Designing a minibinder against a PaaI family thioesterase

Our starting design is a helical minibinder of 92 residues that lies across the beta strands of its target, a PaaI family thioesterase from Cryomorphaceae. All the structures and outcomes here come from prediction rather than measurement, and real binding may differ.

The target sequence: MNEILKKYDKVNAFGALLGLELNVIEPGKVVYRMEITEKHLSNPAAAHGGAIASMMDGILGVSALSLATEKHRLVSTVEFKINYFAPIKLGDKLVGVGQVVFEGNRLISSEGTIYCENENMNVVCKGLGTFNSYPVEKNMMLGGEGDGD

The starting binder: MLYKISDDEIANIVKDDFIDELIELLSSEDLSDEEEKEEVKKYIDSLRRLKKQAKKRPPEDIFNIIAAYLDAKGNPKIFDKFVELVKKRAKQ

Here is the predicted structure of the unmutated complex.
């Protein structure tokens, strides 16, 4: 994981709030994990669709970001779609896999699938998103050559 | 680059004995560290479970699930073996 991406992961307070755990398999392909706890629930029987959508945004976005940061670029979300296929409940251990499916000069598209590990890796969600890439120099917090380990 | 592999290429890569060949590659690694041995055994057990379901799953799910088993805290040797096999089959 490059230094820009390490800094992103370190400062991602919303990801920490949700309990998201990132693994970058390689630039353009990522795994996210999230366990459903009470803070993710919309009611006692089900996870909030917004919490799951936030996980999908992370899956899709960091797939693009992990590739863009190899070229000293960052990304911002243009749009994404999520489809929910199965109910998600307290204690579910979600595993999301994301990958880039299109890389243009400015736009990157990625796809994602969320599986439920404790339900035999049953598919619970799928998503597709488009991201705009821009030079890291426009974001002074994450940009900067020579940032040490 | 794994992300550049098309769906048609993925179907061709993961068909037949891909999971068995990956298990064999992982089993042939001479590991002295007990923590590494246990991690590799855990990964192999996950692959055996996936193999039992392979006929019921689209090839892209098989590929994604194997990548998910590599875990962020996963052993680099496991990742290297997976990538090695994928590249070998992509050239066939």
């Amino acid at each position: 994981m490059n230094e820009i991406l390490k800094k992103y992961d370190k400062v991602n307070a919303f990801g920490a709030l949700l309990g998201l755990e990132l693994n970058v398999i390689e630039p353009g392909k990522v795994v996210y994990r999230m366990e459903i706890t009470e803070k993710h629930l919309s009611n006692p029987a089900a996870a909030h669709g917004g919490a799951i959508a936030s996980m999908m945004d992370g899956i899709l976005g960091v797939s693009a970001l992990s590739l863009a940061t190899e070229k000293h670029r960052l990304v911002s979300t243009v749009e994404f779609k999520i489809n929910y296929f199965a109910p998600i409940k307290l204690g579910d251990k979600l595993v999301g896999v994301g990958q880039v499916v299109f890389e243009g000069n400015r736009l990157i598209s990625s796809e994602g699938t969320i599986y439920c590990e404790n339900e035999n890796m049953n598919v619970v969600c799928k998503g597709l998103g488009t991201f705009n890439s821009y030079p890291v120099e426009k974001n002074m917090m994450l940009g900067g050559e020579g940032d040490g380990d | 680059m794994l992300y550049k592999i098309s769906d048609d290429e993925i179907a061709n890569i993961v068909k037949d004995d891909f999971i068995d060949e990956l298990i064999e590659l992982l089993s042939s690694e001479d590991l002295s560290d007990e923590e590494e041995k246990e991690e590799v055994k855990k990964y192999i057990d996950s692959l055996r479970r996936l193999k039992k379901q392979a006929k019921k799953r689209p090839p892209e799910d098989i590929f994604n699930i194997i990548a998910a088993y590599l875990d962020a805290k996963g052993n680099p040797k496991i990742f290297d073996k997976f990538v090695e096999l994928v590249k070998k089959r992509a050239k066939q």

The binder's fourth helix runs along the target's strands. Its Asp61, Asn64 and Ile65 gather around target Tyr115, and its far end reaches target Asn23 and Arg33. On one side, binder Gln53 and Arg57 meet target Asn120 and Met121. On the other, the binder's N-terminal tail makes backbone hydrogen bonds with target Glu26. Each variant is built on the running best and compared with it.

We begin with Asp71Ser. Binder Asp71 forms a salt bridge with target Arg33 and a backbone hydrogen bond with target Asn23. Predicted affinity increases, and this becomes the running best. Serine keeps the backbone bond and settles against target Ile25, while the salt bridge goes, as does a distant bond from binder Tyr3 to target Glu103. A small, neutral residue may sit more comfortably than a charge beside that isoleucine.

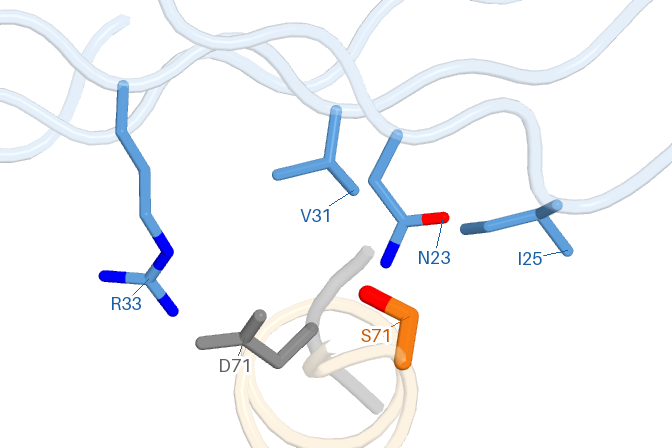
Asp71Ser near target Asn23, Ile25, Val31 and Arg33, with the old side chain gray, the new one orange and the target's residues blue. Here and below, any dashes link polar atoms that lie close in one sampled model; a bond that most other predictions lack is treated as absent in the text.

Next comes Met1Ala + Leu2Tyr + Gln53Met. Binder Met1 and Leu2 rest on target Glu26, Leu2 also bonding to it through the backbone, and Gln53 hydrogen-bonds to target Asn120. This variant ranks far worse. The pose shifts, Tyr2 moves onto target Leu67, both of the tail's backbone bonds to Glu26 disappear, and Met53 finds no stable partner. Dislodging the tail is a plausible cause, though we cannot separate the three changes.

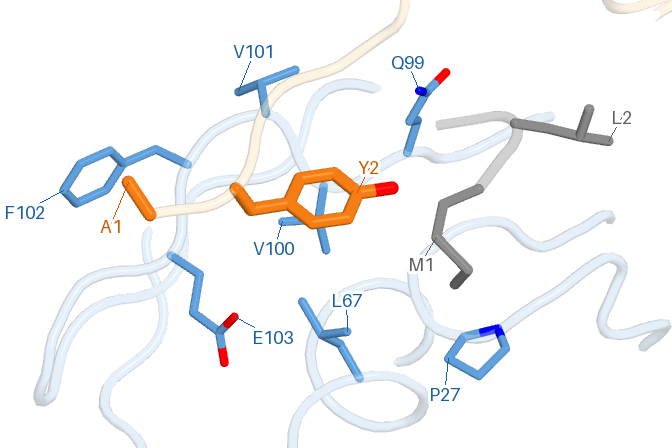
Met1Ala and Leu2Tyr, with the two designs superimposed, near target Pro27, Leu67, Val100 and Glu103.

Phe63Leu changes a binder ring that lies against target Lys29. Predicted affinity is about the same, so we keep phenylalanine. Leucine makes no lasting contact with the target, which suggests that the ring's contact contributes little.

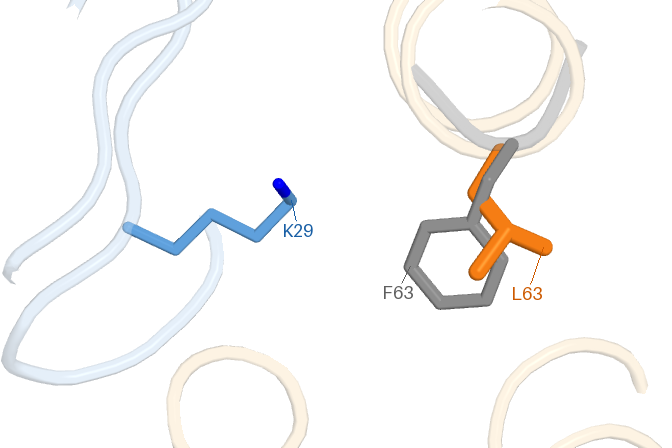
Phe63Leu beside target Lys29.

With Asp61Gly, we turn to a binder residue that both hydrogen-bonds to target Tyr115 and presses against it. The variant is expected to be a much weaker binder, and the model cannot place it on the target with confidence. Glycine has no side chain to offer the tyrosine, and its flexibility may also loosen the helix.

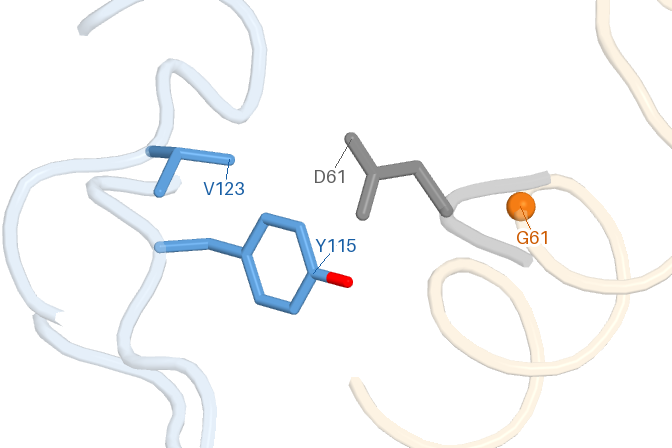
Asp61Gly with target Tyr115 and Val123.

Now consider Tyr3Phe + Glu60Gln. Binder Tyr3 bonds through its backbone to target Glu26 and sits against target Gly28, Leu67 and Val100, while Glu60 has no regular partner. The pair scores above the running best, and both changes are carried forward. Phe3 keeps those contacts and adds target Pro27, and Gln60 just brushes target Lys29 and Gln99. A plain ring suits this nonpolar patch, but removing the charge at position 60 could equally explain the gain.

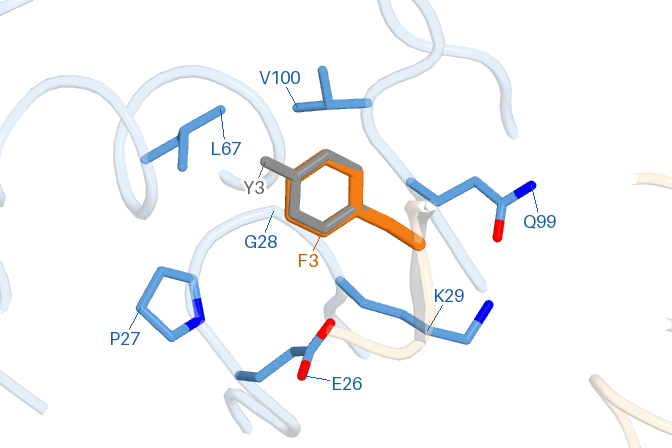
Tyr3Phe among target Glu26, Pro27, Gly28, Leu67 and Val100.

Arg57Tyr replaces the binder arginine that hydrogen-bonds to the backbone of target Asn120 and Met121 and leans on the methionine. Predicted affinity decreases sharply. Tyrosine keeps the bond to Met121 and reaches target Tyr115 and Val123, but the pose shifts and binder Phe3 leaves target Gly28 and Leu67. The ring seems to gain local packing at the expense of the fit elsewhere.

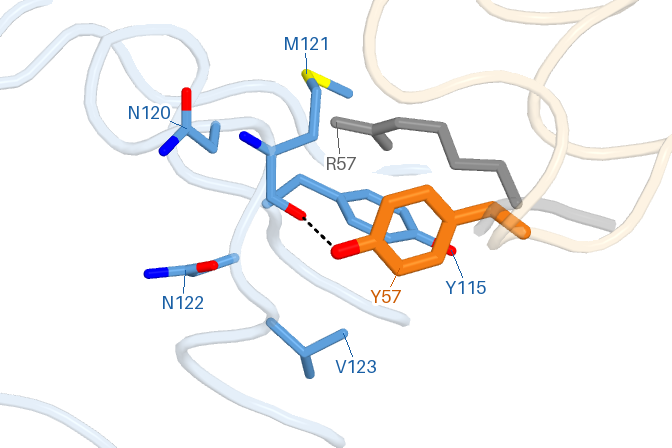
Arg57Tyr, with the two designs superimposed, near target Tyr115, Asn120, Met121 and Val123.

Binder Ala67 only grazes target Ile25, and the next change is Ala67Val. This is expected to be a stronger binder, and it becomes the running best. Valine fits against target Ile25 and Lys29, and binder Leu2 also gains contact with Lys29, although binder Ala68 loses touch with target Val31. The two extra methyl groups probably fill spare room over a hydrophobic surface.

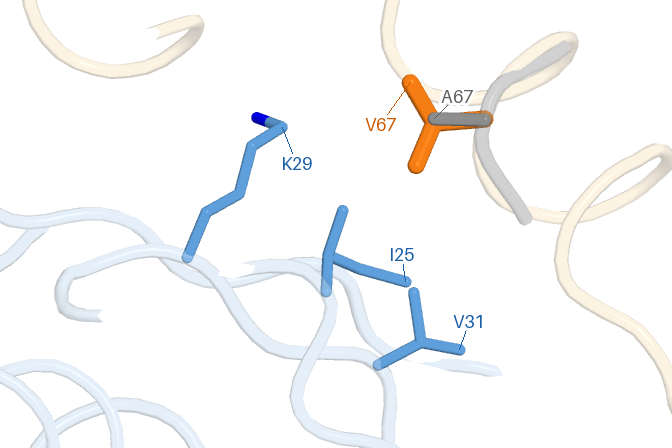
Ala67Val with target Ile25, Lys29 and Val31.

We then try Phe3Tyr + Ala68Gln + Tyr69Ile. Binder Phe3 occupies the patch around target Leu67 and Val100, Ala68 makes a backbone bond to target Arg33, and Tyr69 touches target Met121. The result scores far below the running best, and no reliable binding arrangement emerges. Tyrosine has already fitted at position 3, so suspicion falls on the two helix changes, without singling out either.

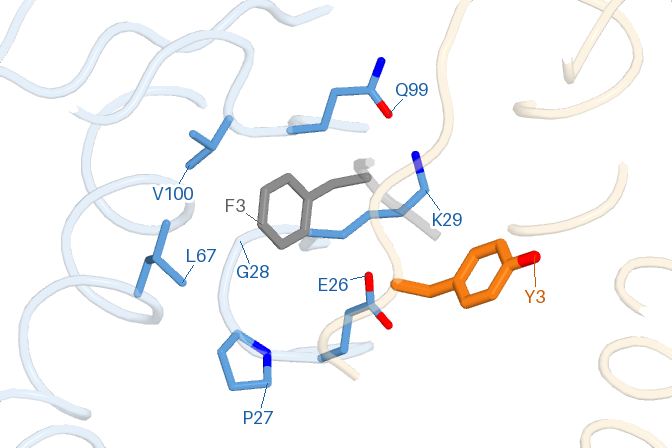
Phe3Tyr, laid onto the earlier design's pose, near target Glu26, Pro27, Gly28, Leu67 and Val100.

Ser71Gly returns us to the binder residue whose backbone bonds to target Asn23. The ranking is essentially unchanged, and serine stays. Glycine makes the same bond, so the backbone appears to do the useful work here.

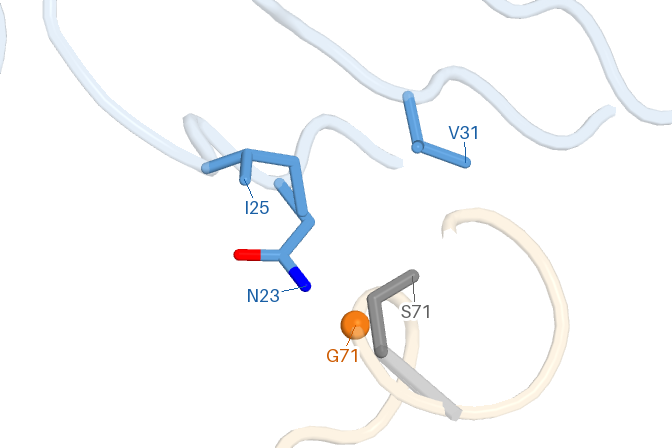
Ser71Gly near target Asn23, Ile25 and Val31.

In Arg57Asp, the change again falls on the binder arginine that reaches the backbone of target Asn120 and Met121. Predicted affinity is far lower. Aspartate holds no stable contact with the target. It is short and cannot donate hydrogen bonds to backbone carbonyls, which is probably what arginine does here.

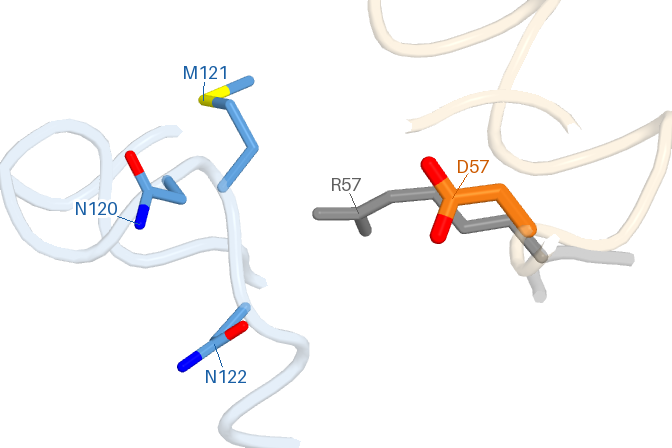
Arg57Asp with target Asn120, Met121 and Asn122.

Ile65Tyr + Ser71Tyr puts two rings on the fourth helix. Binder Ile65 lies against target Tyr115 and Met121, and Ser71 has its backbone bond to target Asn23. The variant ranks much worse. Tyr65 keeps only Met121, a contact that binder Tyr69 now loses. Tyr71 trades the Asn23 bond for one to the backbone of target Val24, and rests on Asn23 and Ile25. Either ring may be too bulky for the helix to seat as before.

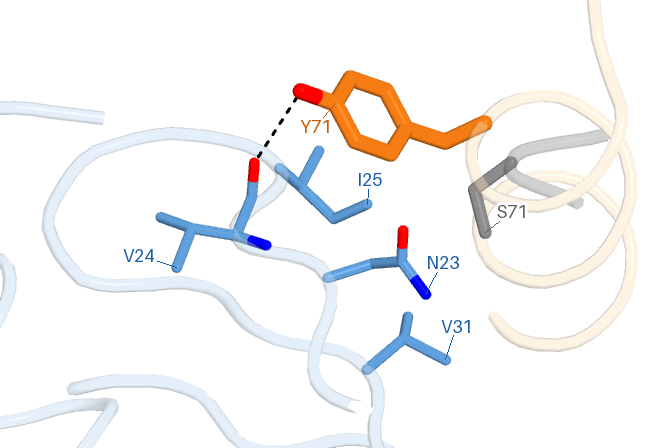
Ser71Tyr near target Asn23, Val24, Ile25 and Val31.

Next is Ile5Leu + Glu39Leu + Gln53Asp. Binder Ile5 and Glu39 make no consistent contact with the target, and Gln53 by now only skims target Asn120. Predicted affinity is higher, and all three changes join the running best. Asp53 hydrogen-bonds to Asn120, whose amide is a natural partner for a carboxylate, while binder Leu2 slips off target Lys29. The new bond is the visible explanation, but the two leucines, though still out of contact, might help through the binder's own structure.

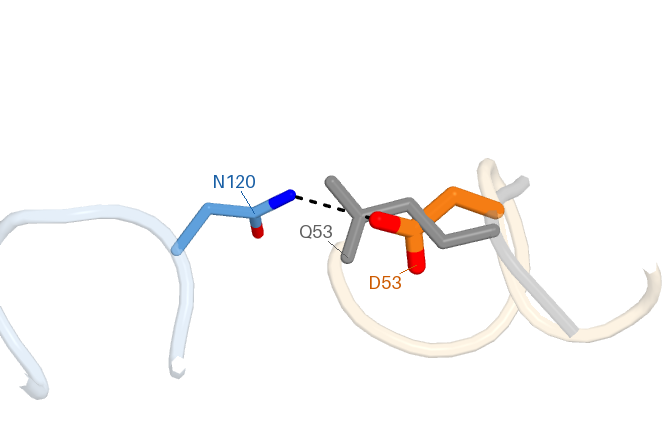
Gln53Asp beside target Asn120.

Phe3Lys + Asp53Tyr + Arg57Thr alters both flanks of the interface. Binder Phe3 sits on its nonpolar patch, while Asp53 and Arg57 bond to the target's Asn120 and Met121 region. We see a large decrease in predicted affinity. The pose moves, Lys3 has no settled contact, and binder Leu2 lets go of target Glu26. Tyr53 still bonds to Asn120, but Thr57 lies against target Tyr115 without the arginine's bonds. Disturbing both flanks at once probably accounts for the loss.

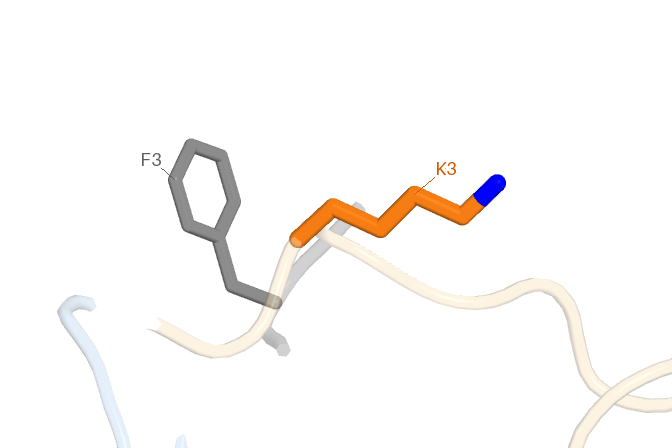
Phe3Lys, with the two designs superimposed and no target residue near enough to be drawn.

For Phe3Trp + Ala68Pro, recall that binder Phe3 covers target Pro27, Gly28, Leu67 and Val100, and binder Ala68 bonds through its backbone to target Arg33. This one scores below the running best. Tryptophan stays on the patch and bonds to the Pro27 backbone. Proline keeps the Arg33 bond and meets target Val31, Val95 and Val97, but binder Asn64 loses its bond to target Lys29. Proline may strain the helix, although the larger ring could also carry a cost.

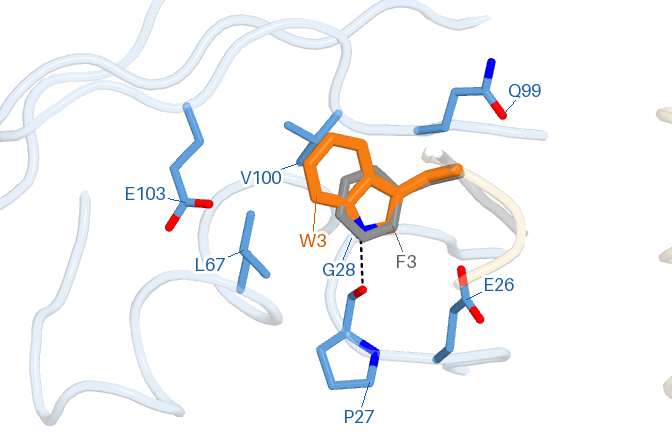
Phe3Trp among target Glu26, Pro27, Gly28, Leu67 and Val100.

Phe3Leu + Ala68Asp changes the same two binder residues, the ring on the nonpolar patch and the alanine by target Arg33. A much weaker binder is expected. Asp68 forms a salt bridge with Arg33, bonds to target Asn23 and touches target Val31, while Leu3 leaves the patch and only brushes target Glu26. The loss may come from the missing ring, from a charge beside valine, or from both.

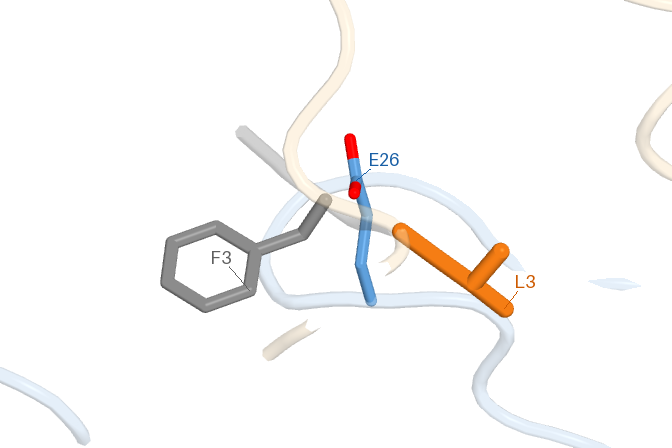
Phe3Leu, with the two designs superimposed, beside target Glu26.

Now take Met1Gln + Gln60Met + Asp61Arg. Binder Met1 rests on target Glu26, Gln60 lightly touches target Lys29 and Gln99, and Asp61 bonds to target Tyr115. Predicted affinity is much lower. Gln1 and Met60 make only glancing contacts. Arg61 lies against Tyr115 and target Val123 without the hydrogen bond, while binder Asn64 loses Tyr115 and binder Arg57 loses its bond to target Met121. Disruption of this polar network is the likeliest reason, in keeping with the glycine result at position 61.

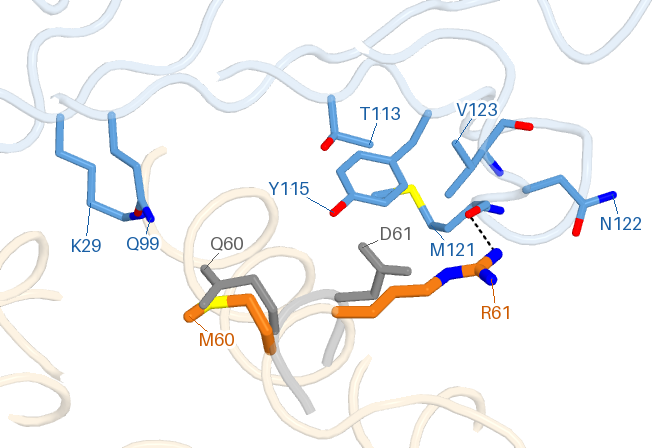
Gln60Met and Asp61Arg near target Lys29, Gln99, Tyr115, Met121 and Val123.

Phe3Tyr, on its own, adds a hydroxyl to the binder ring lying on target Pro27, Gly28, Leu67 and Val100. The variant ranks about level with the running best, so phenylalanine remains. Tyrosine makes all the same contacts, including the backbone bond to target Glu26. This hints that the earlier gain from Tyr3Phe + Glu60Gln owed more to the glutamine, although the binder has changed since then.

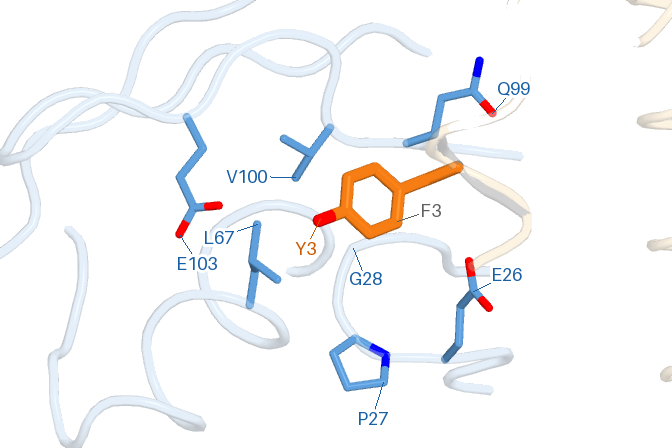
Phe3Tyr with target Glu26, Pro27, Gly28, Leu67, Val100 and Glu103.

The best design overall therefore carries Tyr3Phe + Ile5Leu + Glu39Leu + Gln53Asp + Glu60Gln + Ala67Val + Asp71Ser. It ranks far better than the starting design, and its interface is predicted with confidence.

Its sequence is: MLFKLSDDEIANIVKDDFIDELIELLSSEDLSDEEEKELVKKYIDSLRRLKKDAKKRPPQDIFNIIVAYLSAKGNPKIFDKFVELVKKRAKQ

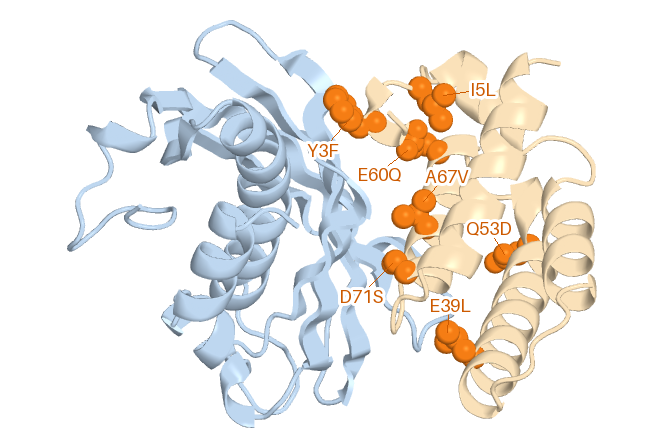
The whole final complex, with the target pale blue, the binder pale orange and the side chains that differ from the start as orange spheres.

So what does this target want from a binder? At the center, the predictions favor binder Asp61 and Asn64 hydrogen-bonding to target Tyr115, with Ile65 packed alongside. On one flank they favor a long hydrogen-bond donor, Arg57, reaching the backbone of target Asn120 and Met121, probably helped by Asp53. On the other they favor a tail bonded to target Glu26, with phenylalanine or tyrosine at position 3 over target Leu67 and Val100. Near target Ile25, valine is preferred to alanine at binder position 67, and a small neutral residue to aspartate at 71. Position 63 accepts leucine or phenylalanine.

The predictions argue against glycine at binder position 61 and against tyrosine or aspartate at 57. With less certainty, because the changes came in groups, they also discourage a nonaromatic residue at 3, arginine at 61, large rings at 65 and 71, and replacing Ala68. Neither salt bridge to target Arg33 belongs to a favored design, and new contacts tend to bring no predicted benefit when the established ones are lost.